Q: The target is the transcriptional regulator MntR from Salmonella typhi: MGRRAGTPTTKKVTQLVNVEEHVEGFRQVREAHRRELIDDYVELISDLIIEVGEARQVDMAARLGVSQPTVAKMLKRLASLGFIQMIPWRGVFLTPEGEKLAQESRERHQIVENFLLVLGVSPEIARRDAEGMEHHVSQETLDAFLAFTQQHGTSAE

The starting binder is a nanobody: QLQLVESGGGLVQAGGSMRLSCAASRNIVRYAMGWHRQAPGKQRELVAKIVKDRTDYADSVKGRFTISRDNTKNTVYLQMNSLKVEDTAVYYCAALDPKTGEDYWGQGTQVTVSS

Computed backbone of the complex, before any changes:
């Protein structure tokens, strides 16, 4: 008998957190993923307008690896949230709020990527890992990353 | 300011062809270019759009109209084939600056298709 009088601890009985903690953990992950998707869409719309001259659903679907109906649903949500407008001749455009969000997302990415570069992570991996990290770190952490990068000089030399 | 001047409109019989031209006052490489039309009593509608190499057409003109551009001449064309009386309208050339969202419009050229 591996256990004694003194009651099994939760780590011995279940190896699972209680149901409410487990649900909250997944809710937090779903919320972070939702924010990540919003940021990804507004950034992509901005990039397509700059590079291609327009943001088409087919191009968004291809680059995001999702279906066009999925893109269409998200565009309706972004419009209802006030981040984009869909205008016939002009197509999909960012509102001022959407432009601000896109700029903030790019800045977040750059802060994380530069920090990883200063740590000695290779450029390819730093870019990839920054993309995966930028939506899952708090503002306090981003501020610390930026401060560290500034104290240890530029990534260019 | 970018200025656009349409030409080539006029009277044509149904089933005929016509080519519209739009001369721009400066380089148009970065602009989205398009043709719109407005029939009497109707709202202006996009007919054709070209962004870099990609073209789009209104369903009512697909297979009959072709938009093209010559960036060296700062000119955009609309080749209209198999014309129908329903194509009668004032045709406007338009340019859209993708960075600012501003658009620029020509004065329009009348196209009249007689039966």

A: Every structure and binding outcome here is predicted, not measured.

Q: Numbering sequentially along each chain, what do the binder replacements Lys52Arg, Lys99Arg and Asp103Glu do?

A: Lys52 in CDR2 hydrogen-bonds to the backbone of target Glu51 and touches target Val52. In CDR3, Lys99 has no steady partner, while Asp103 meets target Trp89 and forms a salt bridge with target Arg90. The variant is a better predicted binder and becomes the working design. Arg52 keeps both contacts and Arg99 only grazes the target. Glu103 keeps the bridge and hydrogen-bonds to Trp89. Its longer reach may help, but no replacement is tested alone.

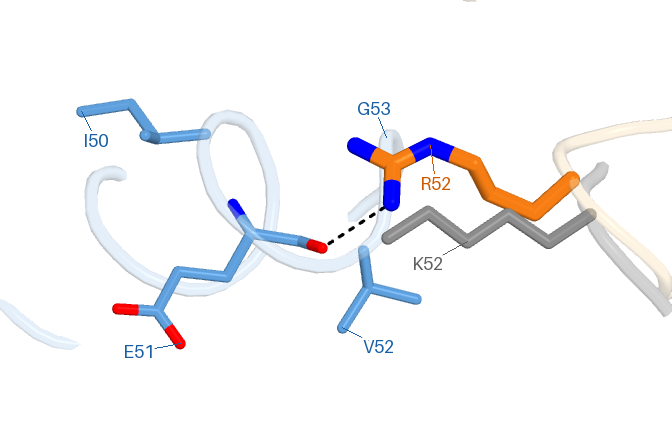
Lys52Arg beside target Glu51 and Val52, with the old side chain gray, the new one orange and target residues blue. In every panel, a dashed line is a polar contact in that particular model; some don't hold up in repeat predictions, and the text doesn't count them.

Q: What about Arg52Leu?

A: Arg52 contacts the target's Glu51 backbone and Val52. With leucine, the design is a poorer predicted binder. Leu52 still touches Val52, but its side chain cannot donate a hydrogen bond, which probably explains the loss.

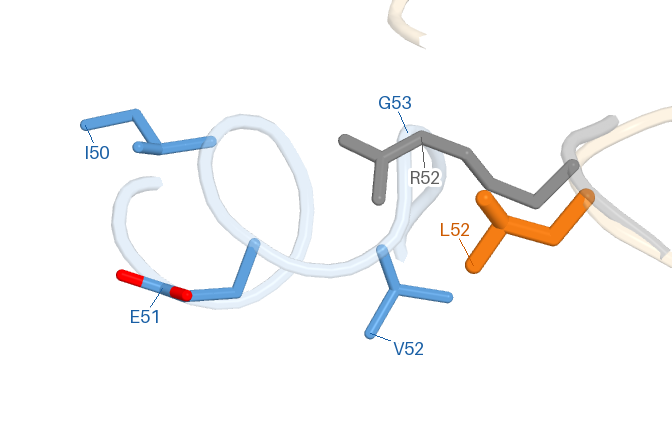
Arg52Leu beside target Glu51 and Val52.

Q: And Leu96Phe with Pro98Leu?

A: In CDR3, Leu96 rests against target Trp89 and Arg90, and Pro98 against target Gly53. This is a far poorer predicted binder, with no reliable placement on the target. Two larger side chains may not fit the loop's present surroundings.

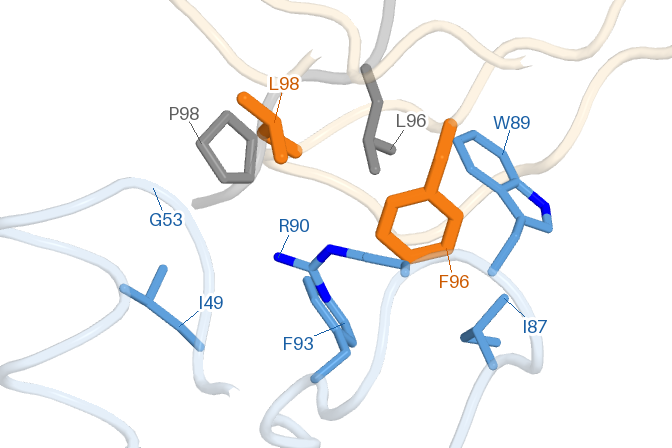
Leu96Phe and Pro98Leu with target Gly53, Trp89, Arg90 and Phe93.

Q: How do Ala94Glu and Leu96Thr fare?

A: Both original residues lie against target Trp89, and Leu96 also meets target Arg90. The result is a much poorer predicted binder whose position is uncertain. A charge and a polar group plausibly spoil the nonpolar seat for the tryptophan ring.

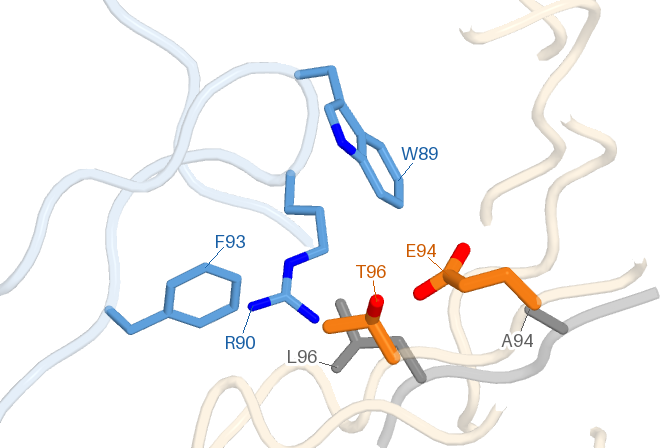
Ala94Glu and Leu96Thr with target Trp89, Arg90 and Phe93.

Q: What happens with Arg52Lys, Arg54Glu and Leu96Ile?

A: Arg52 contacts target Glu51 and Val52, and Leu96 target Trp89 and Arg90. Arg54 in CDR2 pairs with target Asp59 and lies against target Arg56 despite their like charges. The variant is a far poorer predicted binder, and no convincing complex emerges. Glutamate may repel Asp59, though the other replacements could contribute.

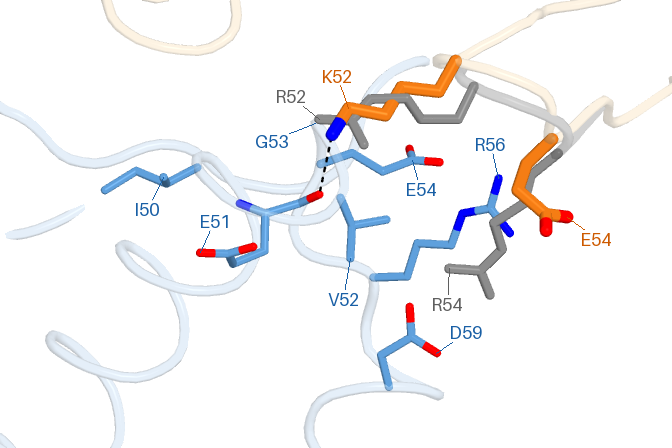
Arg52Lys and Arg54Glu with target Glu51, Val52, Arg56 and Asp59.

Q: And Ala32Gly, Asp97Val and Arg99Leu?

A: The old contacts are all faint: Ala32 in CDR1 with target Trp89, Asp97 with target Phe93, and Arg99 with a patch including target Ile49 and Ile50. This is probably a poorer predicted binder, so the working design stands. Leu99 settles against both isoleucines and Glu103 against Trp89, but target Arg90 loses its bridge to Glu103 and its hydrogen bond to the binder's Gly101 backbone. Those losses may outweigh the added packing.

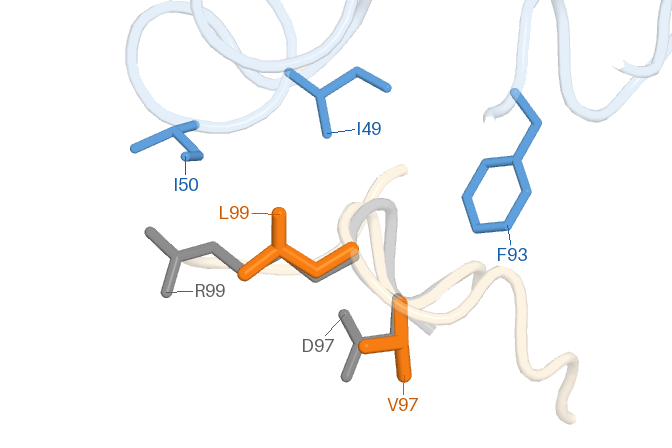
Asp97Val and Arg99Leu with target Ile49, Ile50 and Phe93.

Q: What do Lys49Met, Val51His and Arg54His do in CDR2?

A: Lys49 forms a salt bridge with target Glu54, touches target Trp89 and hydrogen-bonds to its backbone. Val51 covers target Gly53 and Glu54, while Arg54 meets target Arg56 and Asp59. Together the replacements give a much poorer predicted binder with no dependable pose. Removing two positive charges that pair with target carboxylates is a likely cause.

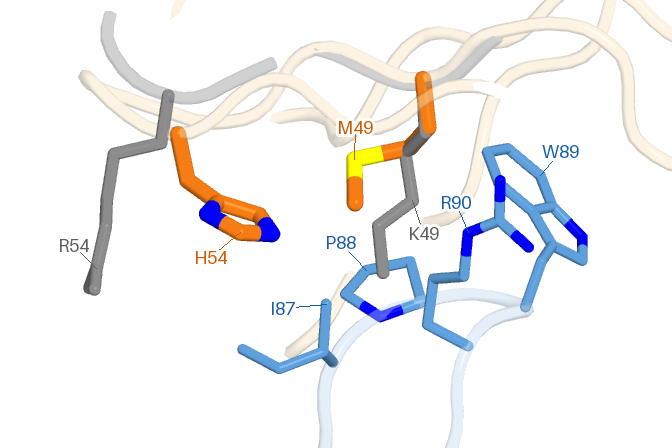
Lys49Met and Arg54His, with the old binder laid onto the new pose, near target Ile87, Pro88, Trp89 and Arg90.

Q: What about Thr100Phe?

A: Thr100 in CDR3 only brushes target Phe93. The variant is a poorer predicted binder. Phe100 finds no lasting partner, and the hydrogen bonds from Lys49 to target Trp89 and from Gly101 to target Arg90 disappear, suggesting that the ring disturbs the loop's fit.

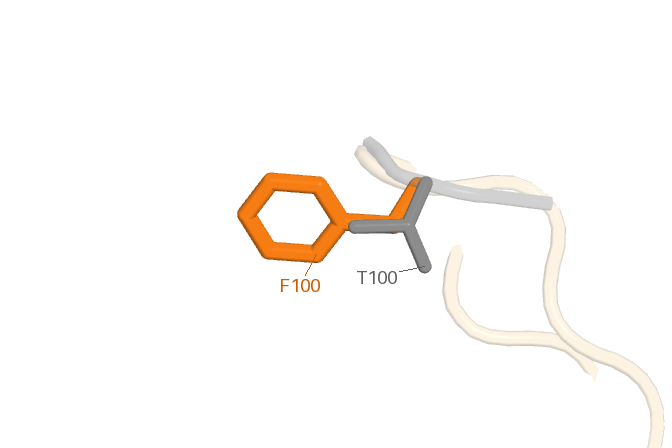
Thr100Phe, with no target residue close enough to be drawn.

Q: And Ala32Gly with Leu96Phe?

A: Ala32 grazes target Trp89, while Leu96 lies against it and target Arg90. This is a slightly better predicted binder, and both replacements enter the working design. Phe96 keeps those contacts and reaches target Phe93, although Pro98 leaves target Gly53. Gly32 has no steady target contact but may make room for the ring.

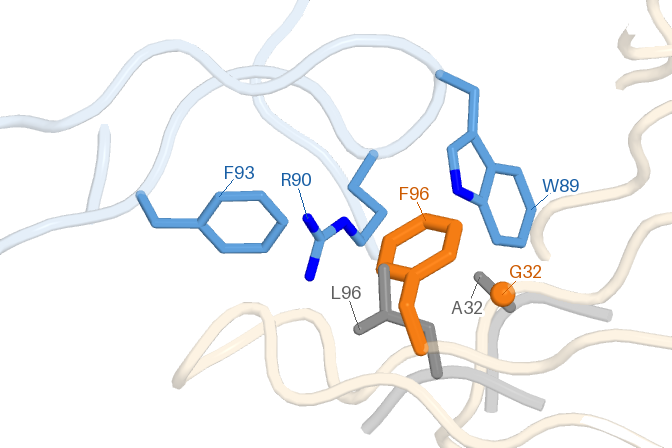
Ala32Gly and Leu96Phe with target Trp89, Arg90 and Phe93.

Q: What does Pro98Leu do here?

A: Pro98 now sits against target Ile49. Leucine makes a better predicted binder and is carried forward. Leu98 touches target Gly53, perhaps helped by a freer backbone. Only Gly32 separates this design from the earlier Leu96Phe and Pro98Leu variant, so that pair appears to need the space or flexibility that glycine provides.

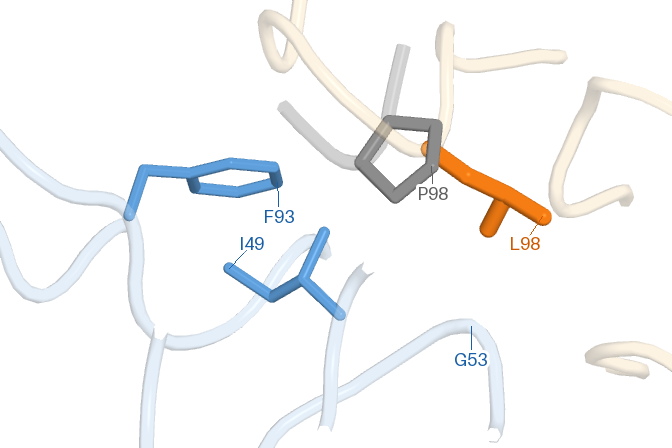
Pro98Leu with target Ile49, Gly53 and Phe93.

Q: How about Arg52Phe and Arg99Leu?

A: Arg52 contacts the target's Glu51 backbone and Val52, while Arg99 skims target Ile49 and Phe93. A far poorer predicted binder results. Leu99 remains peripheral, and Phe52 lies on target Val52 and Gly53 without the hydrogen bond. Binder Arg54 gains a bridge to target Glu54, but binder Asp56 loses its bridge to target Arg56, and Glu103 its bond to target Trp89. As with Leu52, the missing donor probably matters.

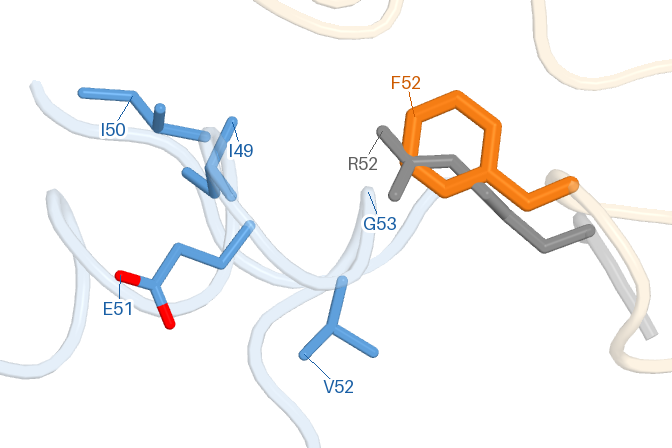
Arg52Phe beside target Glu51, Val52 and Gly53.

Q: And Phe96Asn with Leu98Pro?

A: Phe96 touches target Trp89, Arg90 and Phe93, and Leu98 touches target Gly53. The variant is a poorer predicted binder. Pro98 meets target Ile49 and Gly53, but Asn96 misses Phe93, Lys49 loses its packing against Trp89, and Arg52 its hydrogen bond. Reduced nonpolar contact may contribute, though restoring proline already undoes a gain.

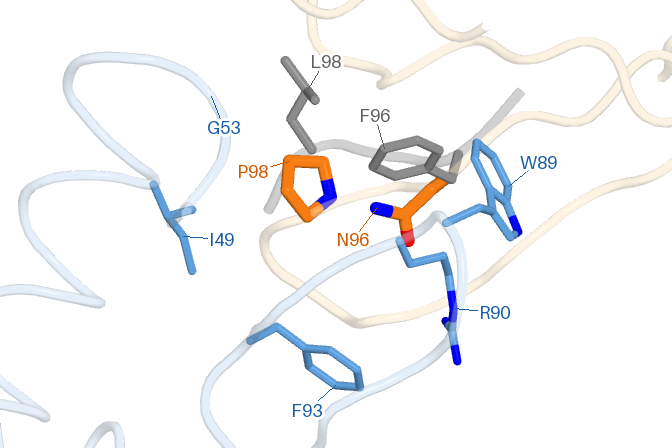
Phe96Asn and Leu98Pro with target Ile49, Gly53, Trp89, Arg90 and Phe93.

Q: What if Phe96Tyr accompanies Leu98Pro?

A: Again Phe96 starts against target Trp89, Arg90 and Phe93, and Leu98 against target Gly53. This too is a poorer predicted binder. Tyr96 keeps all three contacts, while Pro98 meets target Ile49 instead of Gly53. Proline could account for the decline without any penalty from tyrosine.

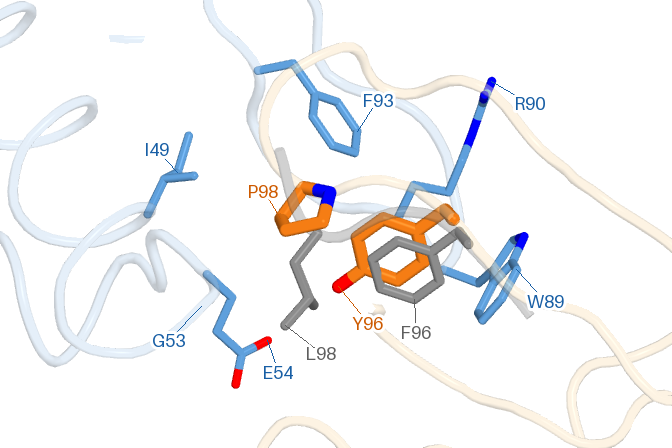
Phe96Tyr and Leu98Pro with target Ile49, Gly53, Trp89, Arg90 and Phe93.

Q: What comes of Met33Phe, Asp97Phe and Leu98Asn?

A: Met33 in CDR1 brushes target Trp89, Asp97 grazes target Phe93, and Leu98 rests on target Gly53. The variant is a comparable predicted binder, leaving the working design unchanged. Neither phenylalanine adds a firm contact. Asn98 touches target Ile49 and Phe93 and hydrogen-bonds to target Arg90, while Arg99 and Glu103 gain packing. However, Arg52 and Gly101 lose their hydrogen bonds and Phe96 leaves Phe93, so gains and losses may cancel.

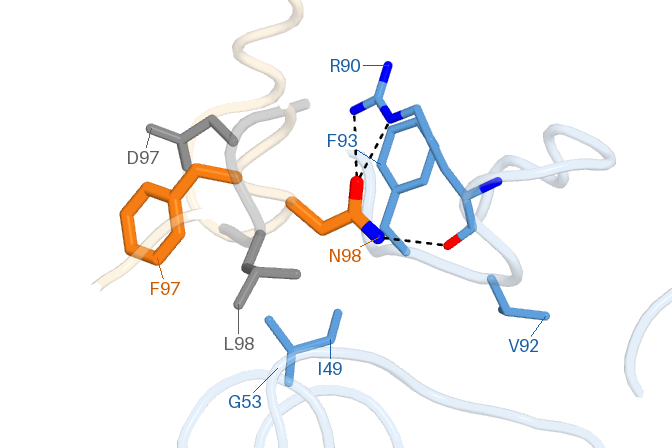
Asp97Phe and Leu98Asn with target Ile49, Arg90 and Phe93.

Q: Which design is best overall?

A: It carries Ala32Gly, Lys52Arg, Leu96Phe, Pro98Leu, Lys99Arg and Asp103Glu: QLQLVESGGGLVQAGGSMRLSCAASRNIVRYGMGWHRQAPGKQRELVAKIVRDRTDYADSVKGRFTISRDNTKNTVYLQMNSLKVEDTAVYYCAAFDLRTGEEYWGQGTQVTVSS

It is a far better predicted binder than the start, with moderate confidence in the modelled interface.

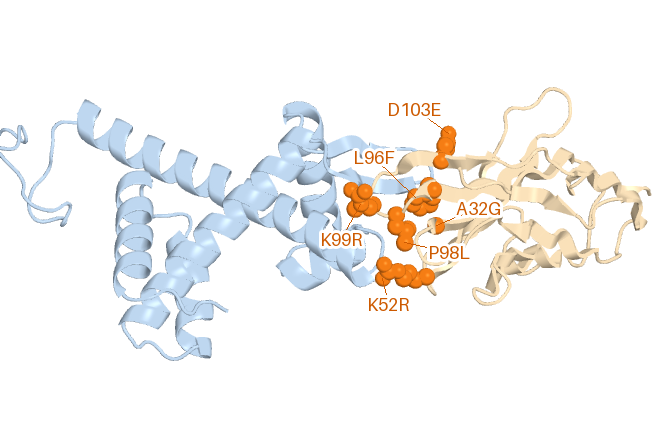
The final complex, with the target pale blue, the binder pale orange and side chains that differ from the start as orange spheres.

Q: What does this target want from a binder?

A: The predictions favor enclosing target Trp89 with the binder's framework His36 and Leu46, together with Lys49, a small Ala94 and an aromatic Phe96. Leu98 helps alongside Phe96 when position 32 is glycine. Target Arg90 is held by the binder's Glu103 carboxylate and Gly101 backbone.

In CDR2, they favor a hydrogen-bond donor such as Arg52 for the target's Glu51 backbone, plus complementary charges: Lys49 for target Glu54, Arg54 for target Asp59 and Asp56 for target Arg56. They disfavor nonpolar residues at binder position 52 and phenylalanine at 100. Removing the CDR2 positive charges or making 94 and 96 polar also looks harmful, though that evidence comes only from combined replacements.